The target is a DUF1330 domain-containing protein from Alphaproteobacteria.

Target sequence: MVQDTGFIDPDRANFDRFKALPRDTPIHMLNLVRFRPLAVYPAGHPLADKGLTGAQAYREYMRTIQPVLERAGGRIAWSGGFECVVTGPAEWPWDETFVMAYPDALSFLGMIKDPDYAPVVVHRQAAVADSRLVRFSPQNRTPG

Starting antibody Fv, with each chain numbered sequentially: VH: QVQLQESGPGLVKPSQTLSLTCSFSGFSSSNFGMGIGWIRQPSGKGLEWLAYIFWDDDKRYNPSLKSRLTISKDTSKNQVSLKITSVTAADTAVYFCARLQSYYFDYWGQGTLVTVSS VL: DIQMTQSTSSLSASVGDRVTITCRASQRIDRRLAWYQQKPGKAVKLLIYYASYLQSGVPSRFSGSGSGTDYTLTISSLQQEDFATYFCQQVYSTSLTFGQGTKLEIK

All structures and binding effects described here, however plausible, are computed predictions rather than measurements.

The first candidate makes the swap light Y53I, which is predicted to diminish binding. In CDR-L2, the tyrosine rests against the target's P119, a common pairing of an aromatic face with a proline ring. Isoleucine is hydrophobic but shorter and branched, so it may cover the proline less well, although its placement is too uncertain to tell. The starting design remains the best so far.

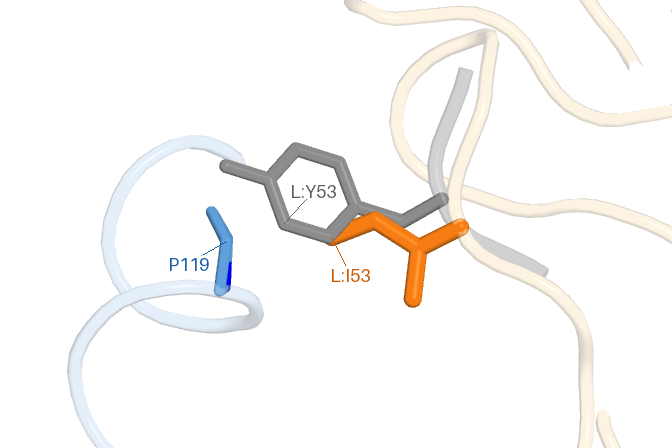
Light Y53I beside target P119, with the old side chain in gray, the new one in orange and target residues in blue. These views use one predicted model apiece and draw its polar contacts as dashes; only those that persist from model to model count as bonds in the text.

Heavy S29T, in CDR-H1, is predicted to boost binding. The serine only grazes target R12, and threonine has no lasting target contact at all. The differences appear elsewhere: heavy F32 loses target F15 but gains packing and a backbone hydrogen bond with target D9, while heavy D56 settles against target K113. Threonine's extra methyl group may act indirectly, by adjusting the loop's shape. This becomes the best design so far.

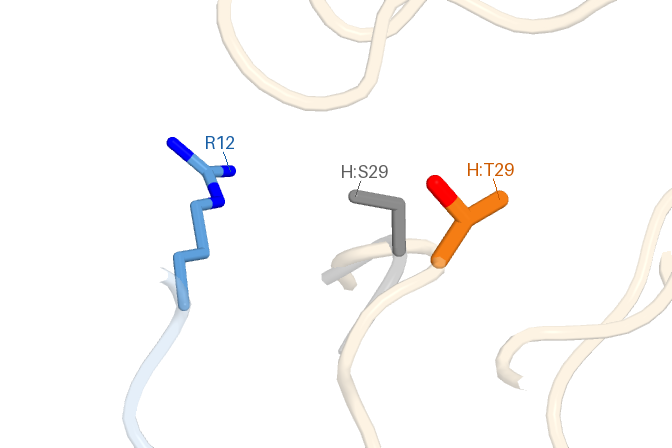
Heavy S29T, shown with target R12.

Next comes heavy D56V in CDR-H2, predicted to be severely damaging. The aspartate forms a salt bridge with target K113, lies against that residue and target F15 and L109, and makes a backbone hydrogen bond to target R23. Valine cannot pair with a lysine, and the candidate has no reliable binding arrangement. In this sequence context, apparently nothing makes up for the loss, and the swap is dropped.

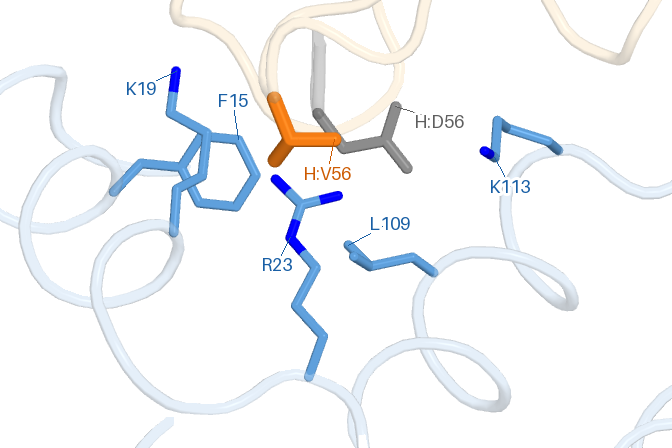
Heavy D56V overlaid on the earlier design's pose, with target F15, K19, R23, L109 and K113.

Light R32N is predicted to diminish binding sharply. This CDR-L1 arginine has mixed surroundings, with a salt bridge to target D116 and the like charge of target R71 close by. Asparagine would ease any repulsion, but it is short and neutral, so it also forfeits the bridge. Its own contacts are unresolved, but the outcome suggests that the attraction matters more. The arginine stays.

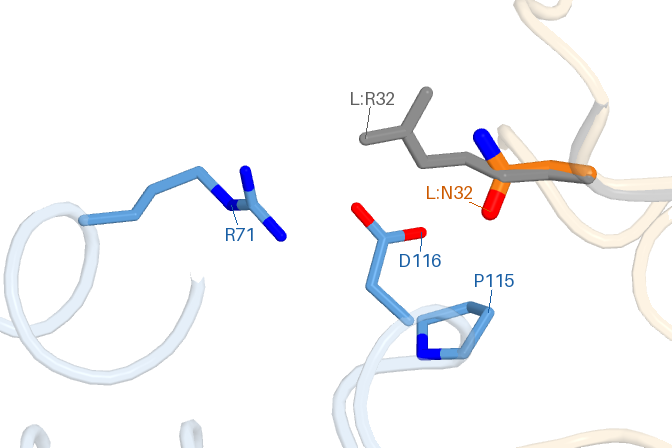
Light R32N overlaid on the earlier pose, near target R71, P115 and D116.

Combining heavy N31S, heavy F54M and light Y50F is predicted to be very damaging. The original residues touch the target in separate places: heavy N31 at D9, heavy F54 at K113, and light Y50 at D116 and P119. The swaps shorten a polar side chain, replace a rigid ring with a flexible chain and remove a hydroxyl. No dependable complex emerges, the blame cannot be divided, and none is kept.

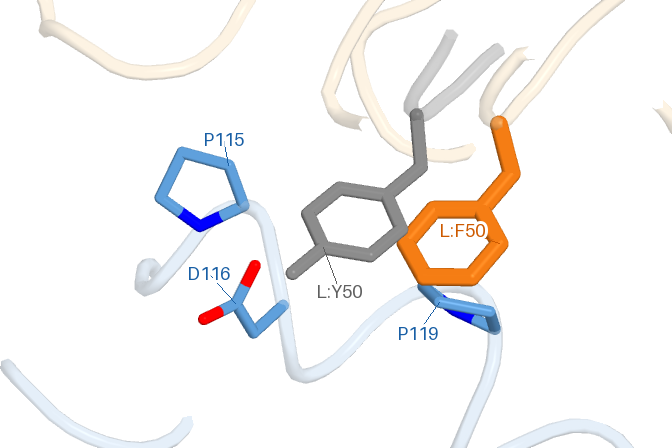
Light Y50F beside target P115, D116 and P119.

Heavy G33E with heavy Q101Y is predicted to diminish binding greatly. The CDR-H1 glycine just brushes target I112, and the CDR-H3 glutamine only skims target V121 and Q125. Such light contact need not mean spare room. Glutamate would put a charge beside a hydrophobic residue, and tyrosine would add bulk. Either could disturb the fit, though neither can be placed with confidence, and both are discarded.

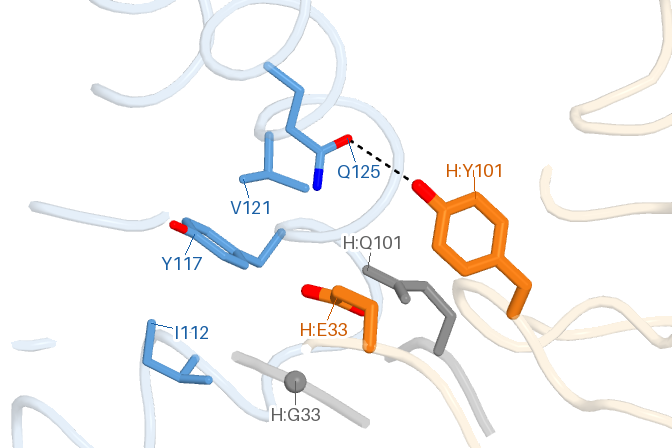
Heavy G33E and Q101Y, with target I112, Y117, V121 and Q125.

A candidate carrying heavy S30K, heavy M34E and light R32Y is predicted to be highly damaging. Heavy S30 sits against target R12, where lysine could be repelled. Heavy M34 has no consistent target contact, so a charge there might instead unsettle the antibody itself. Tyrosine at light 32 gives up the salt bridge to target D116, as asparagine does. Without a trustworthy structure these remain possibilities, and the best design so far stands.

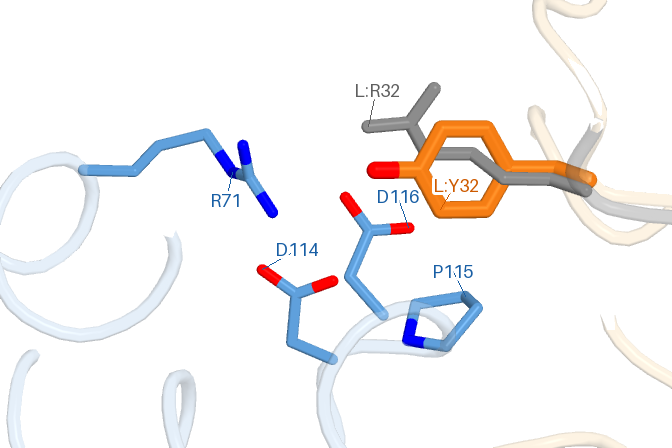
Light R32Y superimposed on the earlier pose, with target R71, D114, P115 and D116.

On its own, heavy D57K is predicted to diminish binding steeply. The CDR-H2 aspartate pairs with target K19 in a salt bridge, and the swap would leave one lysine facing another. The new side chain's position is uncertain, but turning attraction into repulsion is a likely explanation. Aspartate is retained.

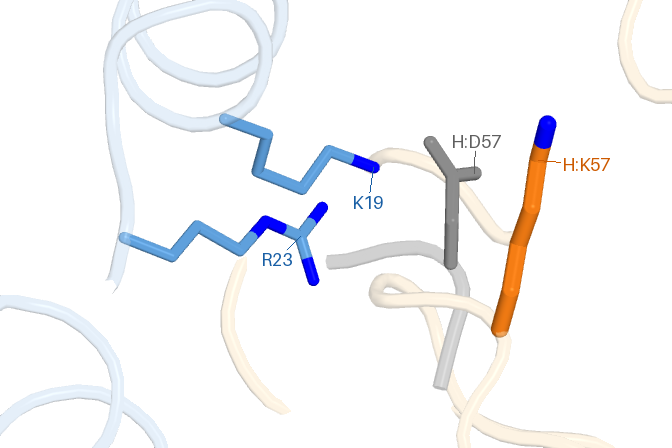
Heavy D57K near target K19 and R23.

In CDR-H3, heavy Y103W is predicted to be strongly damaging. The tyrosine fits against target K113 and P115, whereas the tryptophan version finds no convincing way to dock. Both residues are aromatic, so that property alone seems insufficient. The larger double ring may be the wrong shape for this spot, and the tyrosine stays.

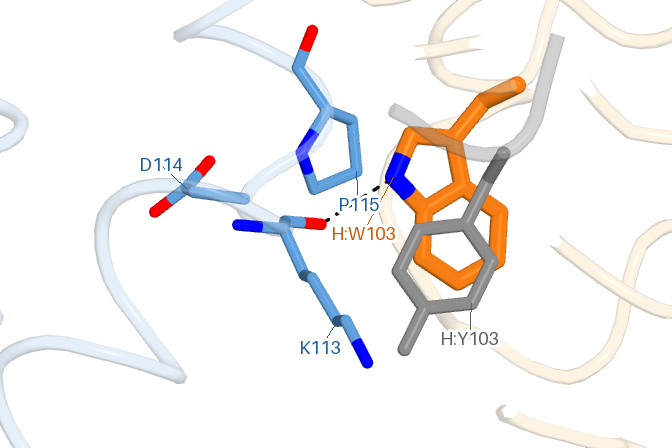
Heavy Y103W alongside target K113, D114 and P115.

Together, heavy S30N and heavy W55F are predicted to be advantageous. Where serine simply leans on target R12, asparagine hydrogen-bonds to the backbone of R12 and to target K19, and also reaches target F15. In CDR-H2, phenylalanine keeps the tryptophan's contacts with target F15, L109 and I112 and also meets K113. The longer polar side chain and the more compact ring could each help, and their contributions cannot be separated. Both join heavy T29 in the best design so far.

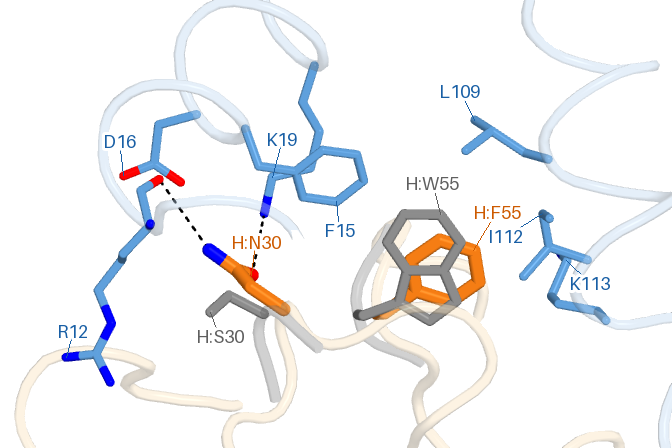
Heavy W55F and S30N among target R12, F15, K19, L109, I112 and K113.

Pairing heavy N30S with heavy D56V is predicted to diminish binding severely. The return to serine removes the amide of a residue that hydrogen-bonds to target R12 and K19, while valine removes the salt bridge to target K113. Neighboring loops would thus lose polar anchors at once, which may be why no clear binding mode appears. Neither swap is carried forward.

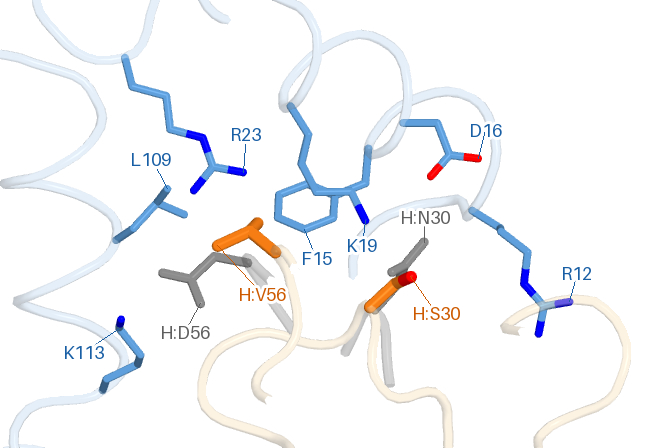
Heavy D56V and N30S laid over the earlier pose, with target R12, F15, K19, R23, L109 and K113.

Heavy Y103D plus light Y50F is predicted to be deeply damaging. Aspartate might seem a good partner for target K113, but it lacks the ring that heavy Y103 spreads over K113 and P115. Light Y50, which lies on target D116 and P119, loses its hydroxyl. The new contacts are unknown and either swap could be responsible, so both tyrosines remain for now.

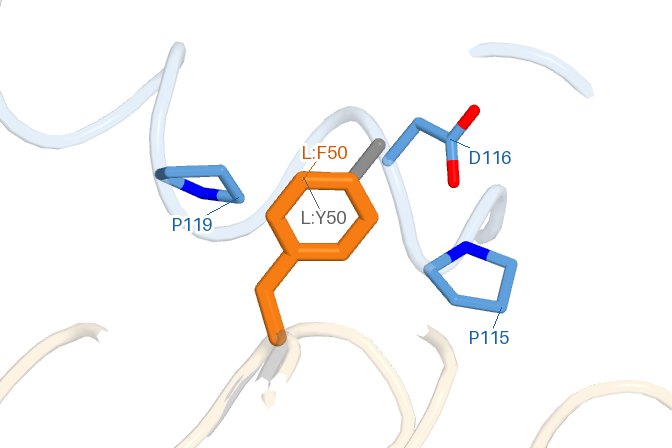
Light Y50F overlaid on the earlier pose, with target P115, D116 and P119.

The combination of heavy N30K, F55Y and S102A is predicted to diminish binding by a wide margin. Lysine brings a positive charge to where heavy N30 bonds with target R12 and K19, both positive themselves. Tyrosine adds a hydroxyl near the hydrophobic target residues F15, L109 and I112. Heavy S102 hydrogen-bonds to the backbone of target I112, which alanine's side chain cannot do. Each is a plausible cost, but the modelled complex is too uncertain to say more, and all are set aside.

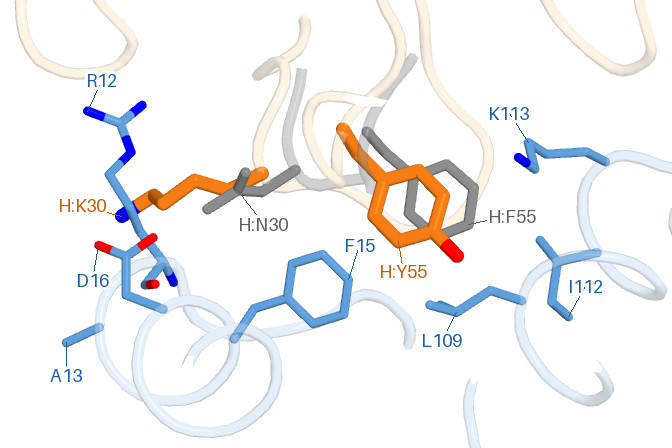
Heavy F55Y and N30K superimposed on the earlier pose, with target R12, F15, L109, I112 and K113.

Heavy S102K, heavy Y104E and light Y50H are jointly predicted to be very damaging. The original residues meet one short stretch of the target: heavy S102 at I112 and A118, heavy Y104 at P115 and A118, and light Y50 at D116 and P119. Long charged side chains probably suit these mostly nonpolar contacts poorly, and histidine's part is unclear. The candidate yields no credible docking and is not kept.

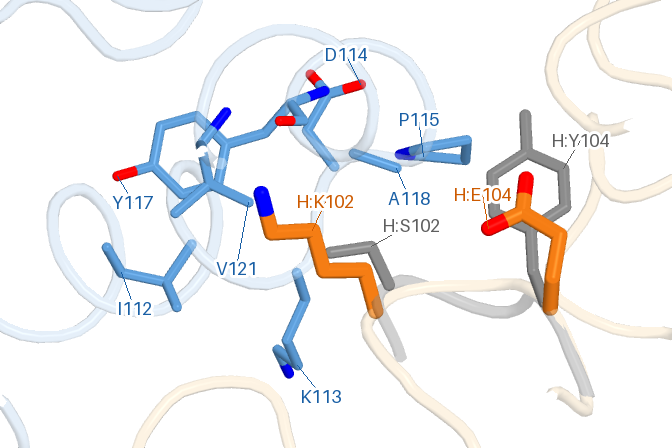
Heavy S102K and Y104E laid over the earlier pose, with target I112 through A118 and V121.

A candidate with heavy M34L, heavy D56V and light Y50T is predicted to boost binding. Heavy L34, like the methionine, makes no persistent contact with the target. Heavy V56 gives up target L109 and K113, salt bridge included, but keeps the backbone hydrogen bond to target R23 and nestles against target F15. Light T50 loses target D116, stays on P119 and adds a hydrogen bond to the backbone of P115.

Other contacts shift too. Heavy N30 gains packing against target D11 and R12, and heavy F32 regains target F15, while heavy N31, F32 and F55 lose target D9, L133 and L109, respectively. Since heavy D56V is predicted to be damaging in its earlier settings, its effect seems to depend on the surrounding sequence, though no single swap can take the credit here. All three enter the best design so far.

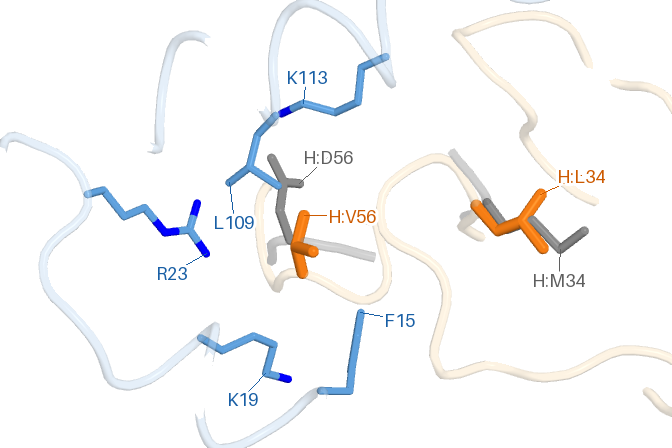
Heavy D56V and M34L, with target F15, K19, R23, L109 and K113.

Heavy F32N is predicted to diminish binding drastically. This CDR-H1 phenylalanine sits in a hydrophobic cluster formed by target P10, F15, F18, F108, L109 and I112. A small polar amide would probably neither fill that space nor repay the cost of leaving water. The asparagine version has no well-defined position on the target, and phenylalanine stays.

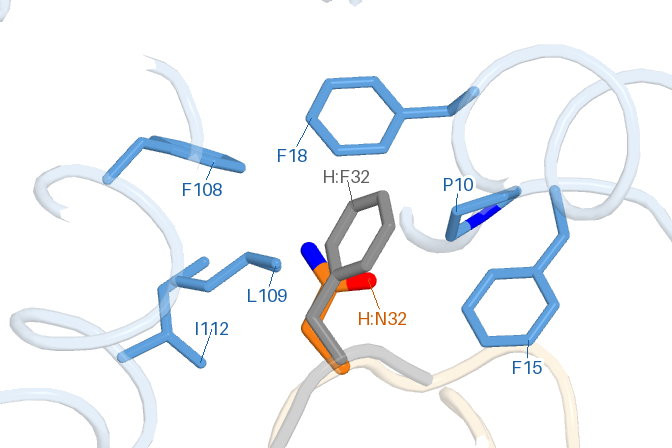
Heavy F32N overlaid on the earlier pose, among target P10, F15, F18, F108, L109 and I112.

Making heavy N30L, F32L and Y104E together is predicted to be severely damaging. Heavy N30 lies against target D11, R12 and F15, a partly charged surface that may suit leucine poorly. Leucine at heavy 32 stays hydrophobic but offers the cluster less surface than a ring, and glutamate removes the aromatic contact with target P115 and A118. No reliable structure distinguishes these explanations, and the candidate is dropped.

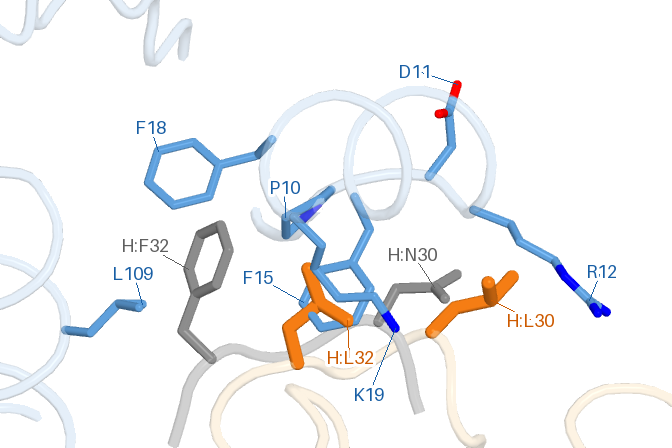
Heavy F32L and N30L superimposed on the earlier pose, with target P10, D11, R12, F15, F18, K19 and L109.

The best design overall carries heavy S29T, S30N, M34L, W55F and D56V with light Y50T, a set predicted to boost binding greatly over the start.

Its sequence: VH: QVQLQESGPGLVKPSQTLSLTCSFSGFSTNNFGLGIGWIRQPSGKGLEWLAYIFFVDDKRYNPSLKSRLTISKDTSKNQVSLKITSVTAADTAVYFCARLQSYYFDYWGQGTLVTVSS VL: DIQMTQSTSSLSASVGDRVTITCRASQRIDRRLAWYQQKPGKAVKLLIYTASYLQSGVPSRFSGSGSGTDYTLTISSLQQEDFATYFCQQVYSTSLTFGQGTKLEIK

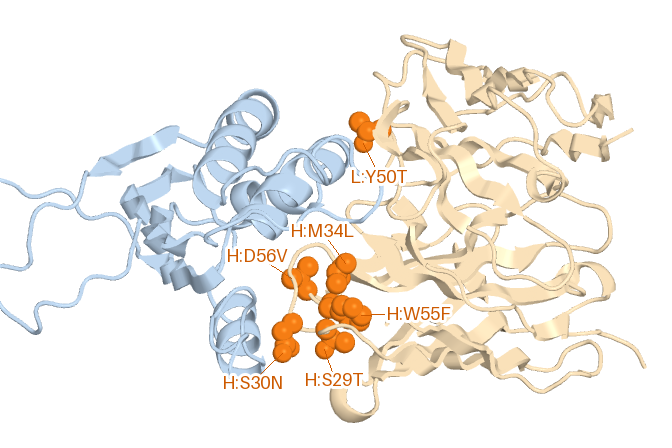
The whole final complex, with the target in pale blue, the binder in pale orange and side chains that differ from the start as orange spheres.

For this target, the predictions favor aromatic rings on two surfaces. Heavy F32 fills the hydrophobic cluster around target F15, F108 and I112, with heavy F55 also on F15. Heavy Y103 and Y104 and light Y49 and Y53 cover the stretch formed by target P115, A118 and P119. The case is clearest for heavy F32, heavy Y103 and light Y53, each of which is tested alone.

Around those rings, the predictions favor complementary charges, especially heavy D57 opposite target K19 and light R32 opposite target D116. Heavy D58, though untested, pairs with target R23 and K113. Small hydroxyl-bearing residues at heavy 102 and light 50 reach the target's backbone, asparagine fits the partly polar surface at heavy 30, and threonine at heavy 29 seems to help indirectly. Valine at heavy 56 is favored only in the company of heavy L34 and light T50, so these are best treated as a set.

The predictions argue against placing positive charge near target K19 and perhaps R12, removing the charge at light 32, making heavy 32 small and polar, or enlarging heavy Y103 to tryptophan. They favor a binder with well-sized rings on the nonpolar patches and matching charges and short hydrogen-bonding side chains around them.